User: The target is a gene transfer agent family protein from Emcibacter.

Target sequence: MRGREVRLTLDGRERLCVPSFRAIIEIEERLGGLVGLASRAADGDIGLREVSVILWATMDERPVFEDLGQMVLSAGLVNVMAAVRDLLAICLTGGGEPVLPGKS

Starting binder: SGEAEGWSIEELRMYIDFARRLIRDLEREIARLAESGSERARRKIRFFSDALRDLRRSYREHRRALREKEREAA

A model of the two together, with the target as the first chain:
């Protein structure tokens, strides 16, 4: 089973996002229910704030939030949207699916 | 690791409550989308249905883990 992580390039560097259960709680606290959020994201109806919160909450190395917002603007919202949709898809499974040692 | 077996009883209860609500929200959204015949609605139904299947499996796994821990604590 493939890992529950998403990679994207921001500010010229590869960034790693891993949506944990705790990250999911942070997303819902700030943005509301995940199903509505995912439905809007599928339509492209989420903006800079939503994208920035989702990326920030799930990043393994979190920049200052305002810096992340600038990185997203610089990359272009359209260019990060696929990663955000992938993250939301993982969140919808609860983020807690076990990653069993699949190679033995 | 990500496995629920490393979680406390409190963490498992929080997850289970969250997952139960999320399941209901997915079921409601799928039902709402099913009233539309559009291609976009059908694609969303497929996406949410796949998520729902995975979430139900995870929910059951965490419920099992909780019952095991409750047995050990009793």
């Amino acid at each position: 089973m493939r890992g529950r992580e998403v990679r994207l390039t921001l500010d010229g560097r590869e960034r790693l996002c891993v949506p944990s259960f705790r990250a999911i709680i942070e997303i819902e606290e700030r943005l509301g229910g995940l199903v509505g959020l995912a439905s809007r994201a599928a339509d492209g109806d989420i903006g800079l704030r939503e994208v920035s919160v989702i990326l920030w909450a799930t990043m393994d190395e979190r920049p200052v939030f305002e810096d992340l917002g600038q990185m997203v603007l610089s990359a272009g919202l359209v260019n990060v949207m696929a990663a955000v949709r992938d993250l939301l898809a993982i969140c919808l499974t609860g983020g807690g699916e076990p990653v069993l040692p699949g190679k033995s | 690791s990500g496995e629920a077996e490393g979680w406390s009883i409190e963490e498992l209860r929080m997850y289970i409550d969250f997952a139960r609500r999320l399941i209901r929200d997915l079921e409601r959204e799928i039902a709402r989308l099913a009233e539309s015949g559009s291609e976009r609605a059908r694609r969303k139904i497929r996406f949410f249905s796949d998520a729902l299947r995975d979430l139900r499996r995870s929910y059951r796994e965490h419920r099992r883990a909780l019952r095991e821990k409750e047995r050990e604590a009793a």

Expert: Nothing here has been measured: every structure and every change in binding is a computed prediction.

User: The first candidate has aspartate in place of the binder's Glu3, a loop residue with no steady target contact. Which way does predicted affinity move?

Expert: It stays about level, so the starting binder remains the best design so far. Asp3 only grazes the target's Glu97, and the binder's Phe18 loses touch with target Glu28. Trading one acid for another at the fringe probably matters little.

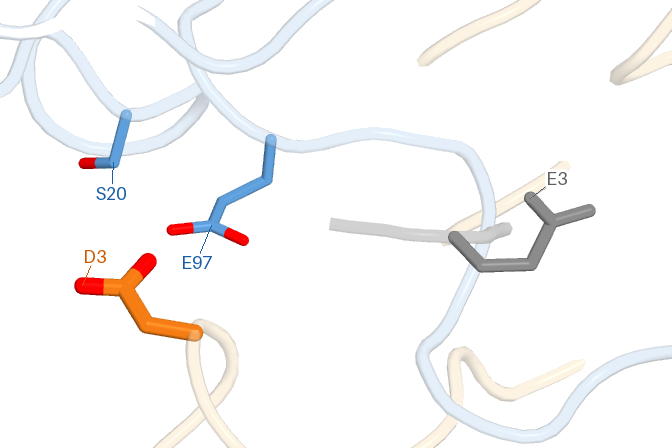
Aspartate in place of Glu3 near target Ser20 and Glu97, with the old binder overlaid on the new pose, the old side chain gray, the new one orange and target residues blue. Each close-up shows one of several predicted models, with close polar atoms joined by dashes; the description keeps to bonds found in a majority of the models.

User: Next come tyrosines in place of Trp7 and Glu29. Trp7 rests against the target's Phe21, while Glu29, in the first helix, touches target Val35 and hydrogen-bonds to Ser39. Is the effect positive, negative or null?

Expert: Strongly negative in the prediction, so both are dropped. Tyr7 hardly reaches Phe21, though Tyr29 keeps both partners and the hydrogen bond. The binder's Tyr15 also leaves Phe21, and its Asp25 leaves Val35. Packing seems to loosen at both ends of the helix, but neither substitution can be blamed alone.

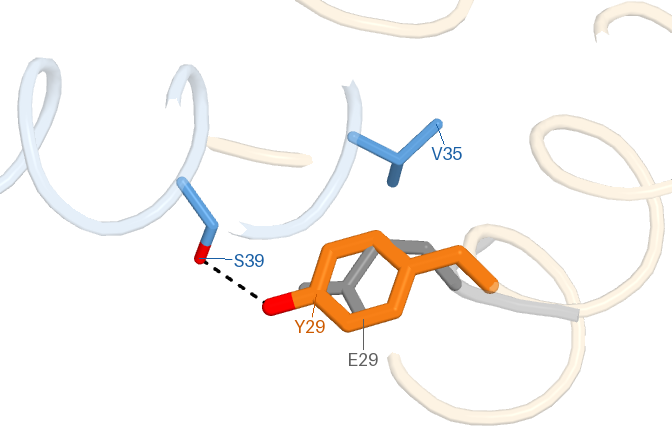
Tyrosine in place of Glu29, with target Val35 and Ser39.

User: The binder's Arg32 just brushes target Ser39. With alanine in its place, would the binder hold on more firmly?

Expert: No, about as firmly by prediction, and it is not kept. Ala32 has no lasting contact. The pose shifts, with the binder's Trp7 moving from target Phe21 to Pro98 and its Phe18 leaving Glu28. The arginine apparently contributes little.

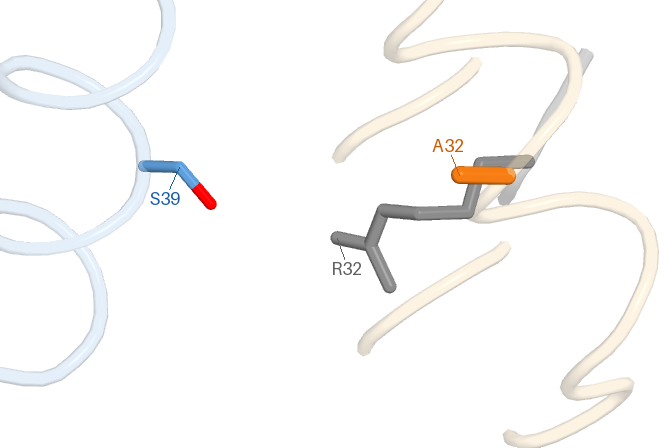
Alanine in place of Arg32, with target Ser39.

User: In the second helix, Ala51 sits against the target's Leu92. Is a candidate with leucine in its place a stronger binder?

Expert: No, it is predicted to be far weaker, so alanine stays. Leu51 still meets Leu92, but the binder's Phe47 loses target Ala89 and Leu92, and its Leu22 loses Leu34. A bulky, branched side chain here may disturb its neighbors' packing.

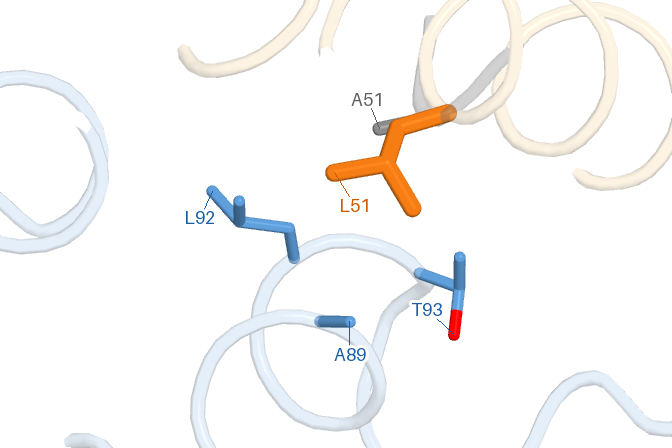
Leucine in place of Ala51, with target Ala89, Leu92 and Thr93.

User: Where does affinity go with histidines in place of Arg40 and Phe48? Arg40 forms a salt bridge with the target's Asp43, and Phe48 nestles among target Val35, Ala38, Ser39 and Leu92.

Expert: Sharply downward in the prediction, and the pair is discarded. His40 makes no steady contact, and His48 offers only a hydrogen bond to Ser39. The binder's Lys44 loses its own bond to Ser39, and its Phe18 leaves Leu34. Histidine is mostly uncharged and more polar than phenylalanine, so it probably replaces neither role well, though the two costs cannot be separated.

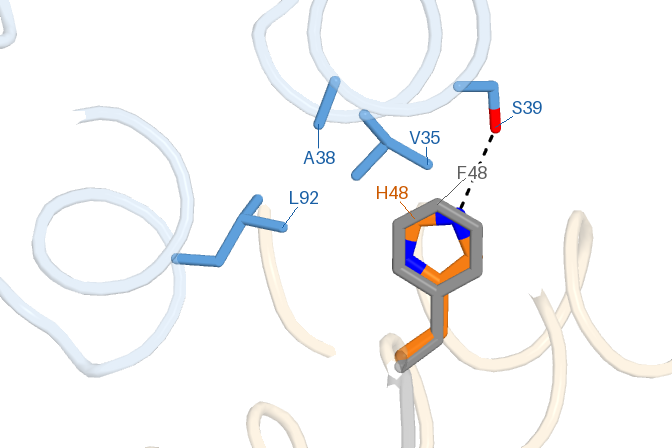
Histidine in place of Phe48, with target Val35, Ala38, Ser39 and Leu92.

User: What is the effect of phenylalanine in place of Trp7, the loop residue leaning on target Phe21?

Expert: Essentially null, as modelled, so tryptophan stays. Phe7 makes no steady contact at all, which suggests this loop's hold on Phe21 is dispensable.

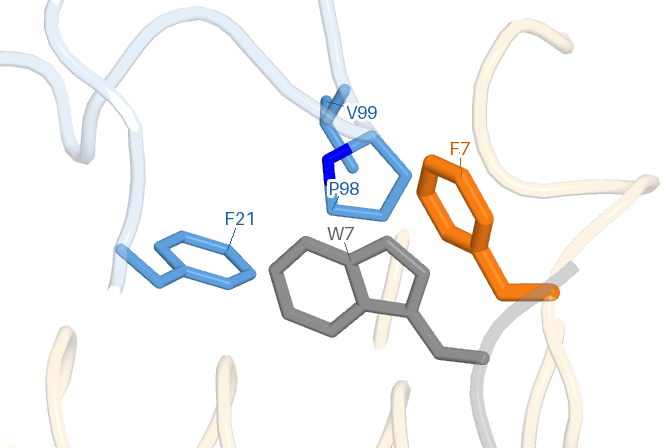
Phenylalanine in place of Trp7, with target Phe21, Pro98 and Val99.

User: Would asparagine in place of Gly2, a loop residue with no regular target partner, give a firmer grip?

Expert: No, the predicted grip is much the same, and glycine stays. Asn2 finds no partner either, so its amide probably just faces solvent.

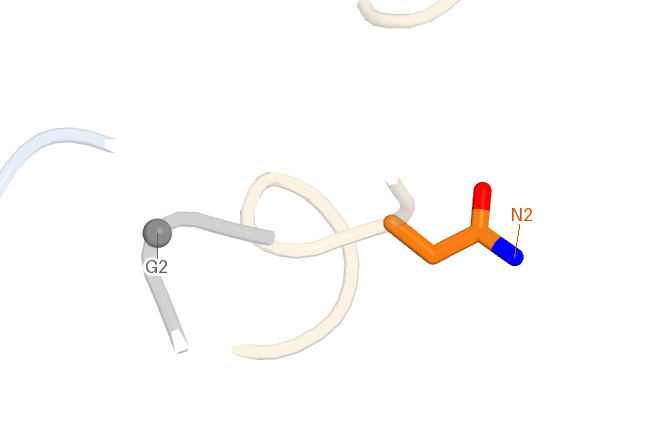
Asparagine in place of Gly2, with the old binder overlaid on the new pose and no target residue close enough to draw.

User: Now take valine in place of Glu29, which touches target Val35 and hydrogen-bonds to Ser39. Does this candidate bind more strongly?

Expert: No, it is predicted to bind more weakly and is set aside. Val29 still touches Val35 but cannot bond to Ser39, and the pose shifts. The missing bond may contribute, as may valine's poor fit in helices. The earlier Tyr29 candidate kept that bond, however, so the bond alone guarantees nothing.

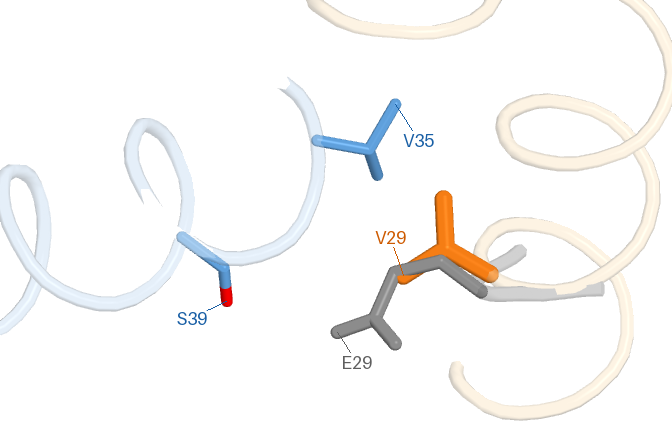
Valine in place of Glu29, with target Val35 and Ser39.

User: Phe18, in the first helix, lies against the target's Phe21, Ile24, Glu28 and Leu34. Which way does affinity move with tryptophan in its place?

Expert: Upward in the prediction, making this the best design so far. Trp18 keeps Phe21 and Ile24, trades Leu34 for Gly94, and hydrogen-bonds to Glu28. Its larger ring carries an NH donor, which likely suits a greasy patch bordered by an acid. The gain comes even though the pose shifts, the binder's Met14 leaves Phe21, and its Glu29 loses the bond to Ser39.

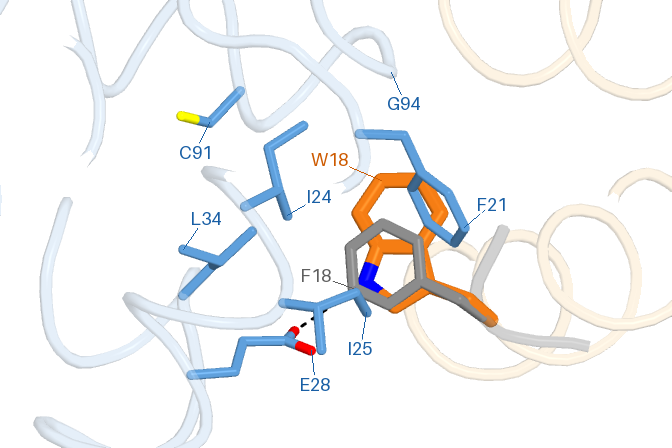
Tryptophan in place of Phe18, with target Phe21, Ile24, Ile25, Glu28, Leu34, Cys91 and Gly94.

User: On that Trp18 design, put valine in place of Leu22 and tyrosine in place of Lys44. Leu22 touches target Leu34 and Leu92, while Lys44 hydrogen-bonds to Ser39 and forms a salt bridge with Asp43. Positive, negative or null?

Expert: The predicted effect is negative, so neither is carried forward. The pose shifts, and Val22 only skims target Glu28, Val35 and Leu92. Tyr44 lies against Ala42 and Asp43, hydrogen-bonding to the backbone of the former and also to the latter. Those bonds may not make up for thinner packing and a lost charge pair, but either substitution could be responsible.

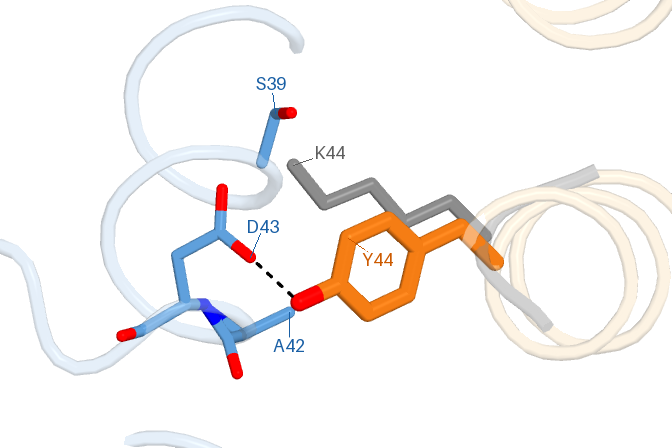
Tyrosine in place of Lys44, with target Ser39, Ala42 and Asp43.

User: Neither Gly6 in the binder's loop nor Asp17 in its first helix steadily touches the target. Would alanine in place of each tighten its hold?

Expert: No, the expected hold is about the same, and they are not kept. The binder's Trp7 picks up target Leu100 and its Lys44 bonds to the backbone of Ser39. Both alanines stay off the interface, which probably explains the indifference.

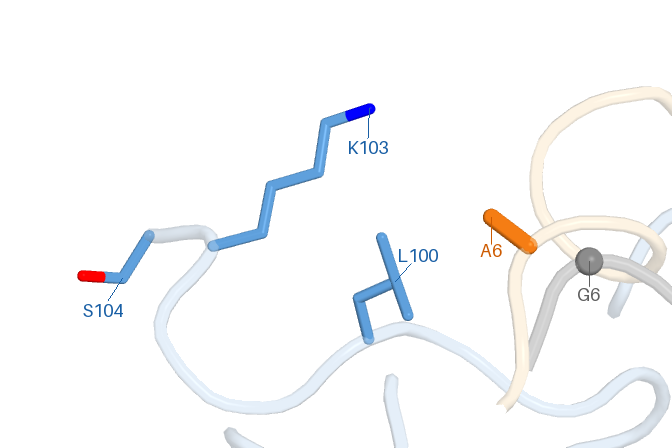
Alanine in place of Gly6, with target Leu100, Lys103 and Ser104.

User: Is the binder stronger with valine in place of Tyr15 and alanine in place of Trp18? Both old rings touch target Phe21 and Gly94, and Trp18 also meets Ile24 and bonds to Glu28.

Expert: No, it is modelled as much weaker, so both rings stay. Val15 keeps only Phe21, and Ala18 has no steady contact. The pose shifts and the binder's Leu22 leaves Leu92, although its Glu29 regains the bond to Ser39. Removing both rings together probably leaves the surface around Phe21 poorly covered.

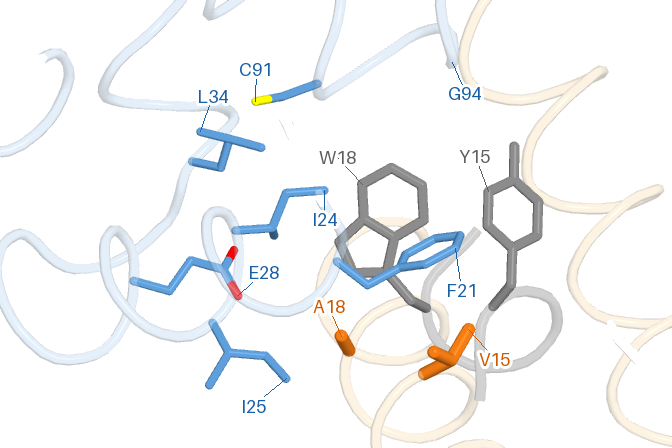
Valine in place of Tyr15 and alanine in place of Trp18, with target Phe21, Ile24, Ile25, Glu28, Leu34, Cys91 and Gly94.

User: How does affinity move with aspartate in place of Glu3 and phenylalanine in place of Tyr15? Glu3 has no steady partner, and Tyr15 lies against target Phe21 and Gly94.

Expert: Hardly at all in the prediction, so the Trp18 design stands. Asp3 remains free, and Phe15 keeps both of tyrosine's partners. The ring seems to matter more than its hydroxyl.

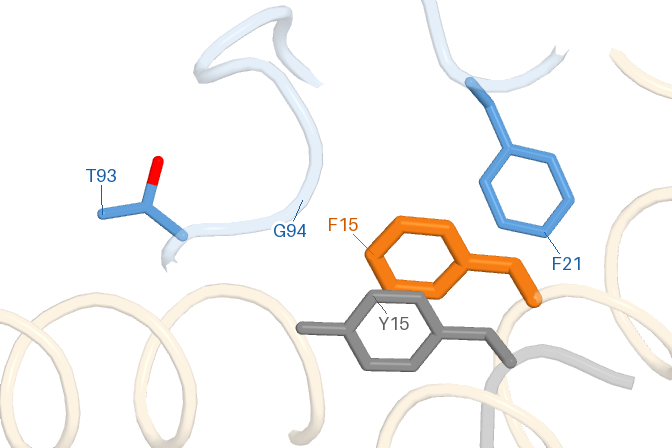
Phenylalanine in place of Tyr15, with target Phe21, Thr93 and Gly94.

User: Consider arginine in place of Ala51, which touches target Leu92, and asparagine in place of Ser58, which grazes target Thr93. What is the effect?

Expert: Positive, as predicted, and this becomes the best design so far. Arg51 stretches across Ala89, Leu92 and Thr93, while Asn58 hydrogen-bonds to Thr93's backbone. Elsewhere, the binder's Trp7 reaches Val99, its Met14 returns to Phe21, and its Tyr15 bonds to Gly94's backbone. Arginine's flexible, unbranched stem may lie along the surface where leucine fitted badly, and asparagine reaches farther than serine. Neither appears alone, so the credit belongs to the pair.

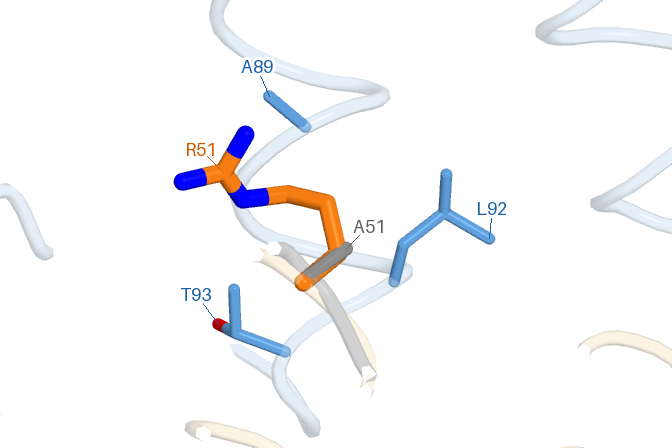
Arginine in place of Ala51, with target Ala89, Leu92 and Thr93.

User: Building on that, would tryptophans in place of Ser1 and Leu22 hold the target more firmly? Ser1 has no steady contact, and Leu22 sits against target Leu34 and Leu92.

Expert: No, far less firmly according to the prediction, and both are dropped. Trp1 spreads over target Ser20, Phe21, Ile24, Gly94 and Gly95. Trp22 abandons the leucines for Ile24 and Gly94 and bonds to Glu28. In the shifted pose, the binder's Trp18 loses Gly94 and its bond to Glu28, instead resting against that acid and Ile25. The new rings appear to compete for its site, though their separate effects are unknown.

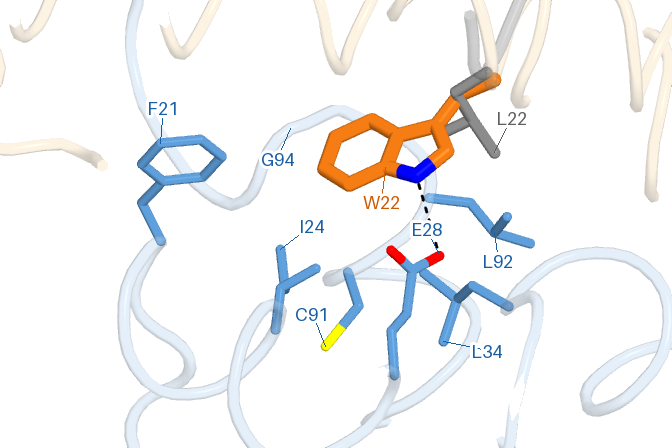
Tryptophan in place of Leu22, with target Phe21, Ile24, Glu28, Leu34, Cys91, Leu92 and Gly94.

User: Is a candidate with proline in place of Ala4 and phenylalanine in place of Tyr15 stronger? Ala4 brushes target Lys103, and Tyr15 touches Phe21 and Gly94, now bonding to the latter's backbone.

Expert: No, it is predicted to bind about as well, and is not adopted. Pro4 has no steady contact, and Phe15 keeps the packing without the bond. The binder's Trp7 and Met14 lose Val99 and Phe21 respectively, while its Lys44 engages Ser39 more closely. Again the hydroxyl looks optional.

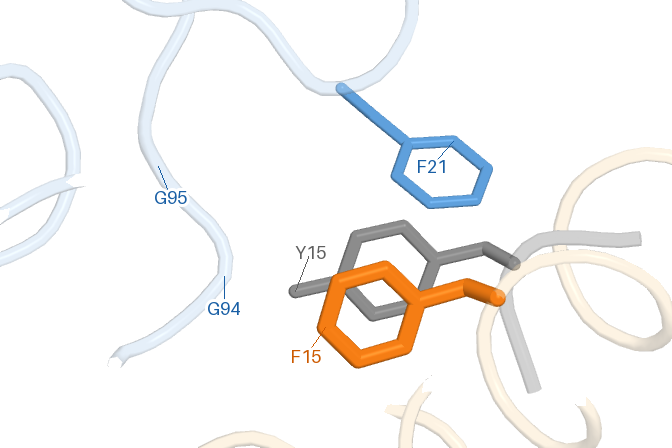
Phenylalanine in place of Tyr15, with target Phe21, Gly94 and Gly95.

User: Which design is best overall?

Expert: The one carrying Trp18, Arg51 and Asn58. It is predicted to bind far better than the starting binder, with a confidently modelled interface.

Final sequence: SGEAEGWSIEELRMYIDWARRLIRDLEREIARLAESGSERARRKIRFFSDRLRDLRRNYREHRRALREKEREAA

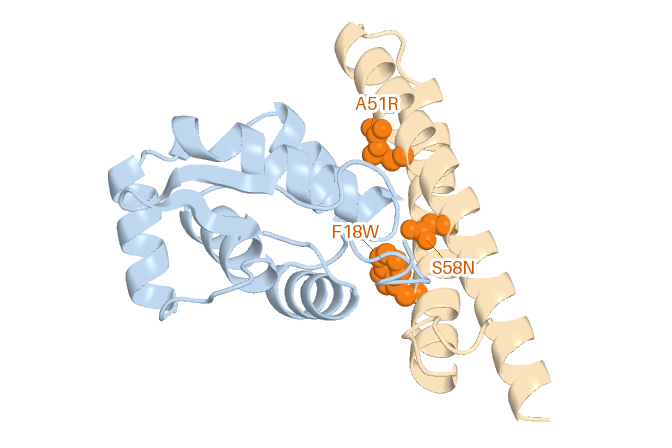
The whole final complex, with the target pale blue, the binder pale orange and side chains that differ from the start as orange spheres.

User: What does this target want from a binder?

Expert: The predictions favor aromatic cover around the target's Phe21, Ile24 and Gly94: tyrosine or phenylalanine at binder position 15, and tryptophan at 18, which also donates a hydrogen bond to Glu28. The hydrophobic surface of target Leu34, Val35, Ala89 and Leu92 suits the binder's Leu22, Phe47 and Phe48.

At the polar edges, they favor keeping the binder's Glu29, along with positive side chains at 40 and 44 facing target Asp43, though those two are only ever changed alongside other residues. Near target Thr93, they favor arginine at 51 paired with asparagine at 58.

They argue against leucine at 51, valine at 29 and stripping the rings from 15 and 18 together. Candidates that shrink or enlarge Leu22, or put histidine at 48, also fare worse, each with another substitution present. Modest changes in the binder's opening loop make little predicted difference, and added contacts may not help when they displace well-placed ones.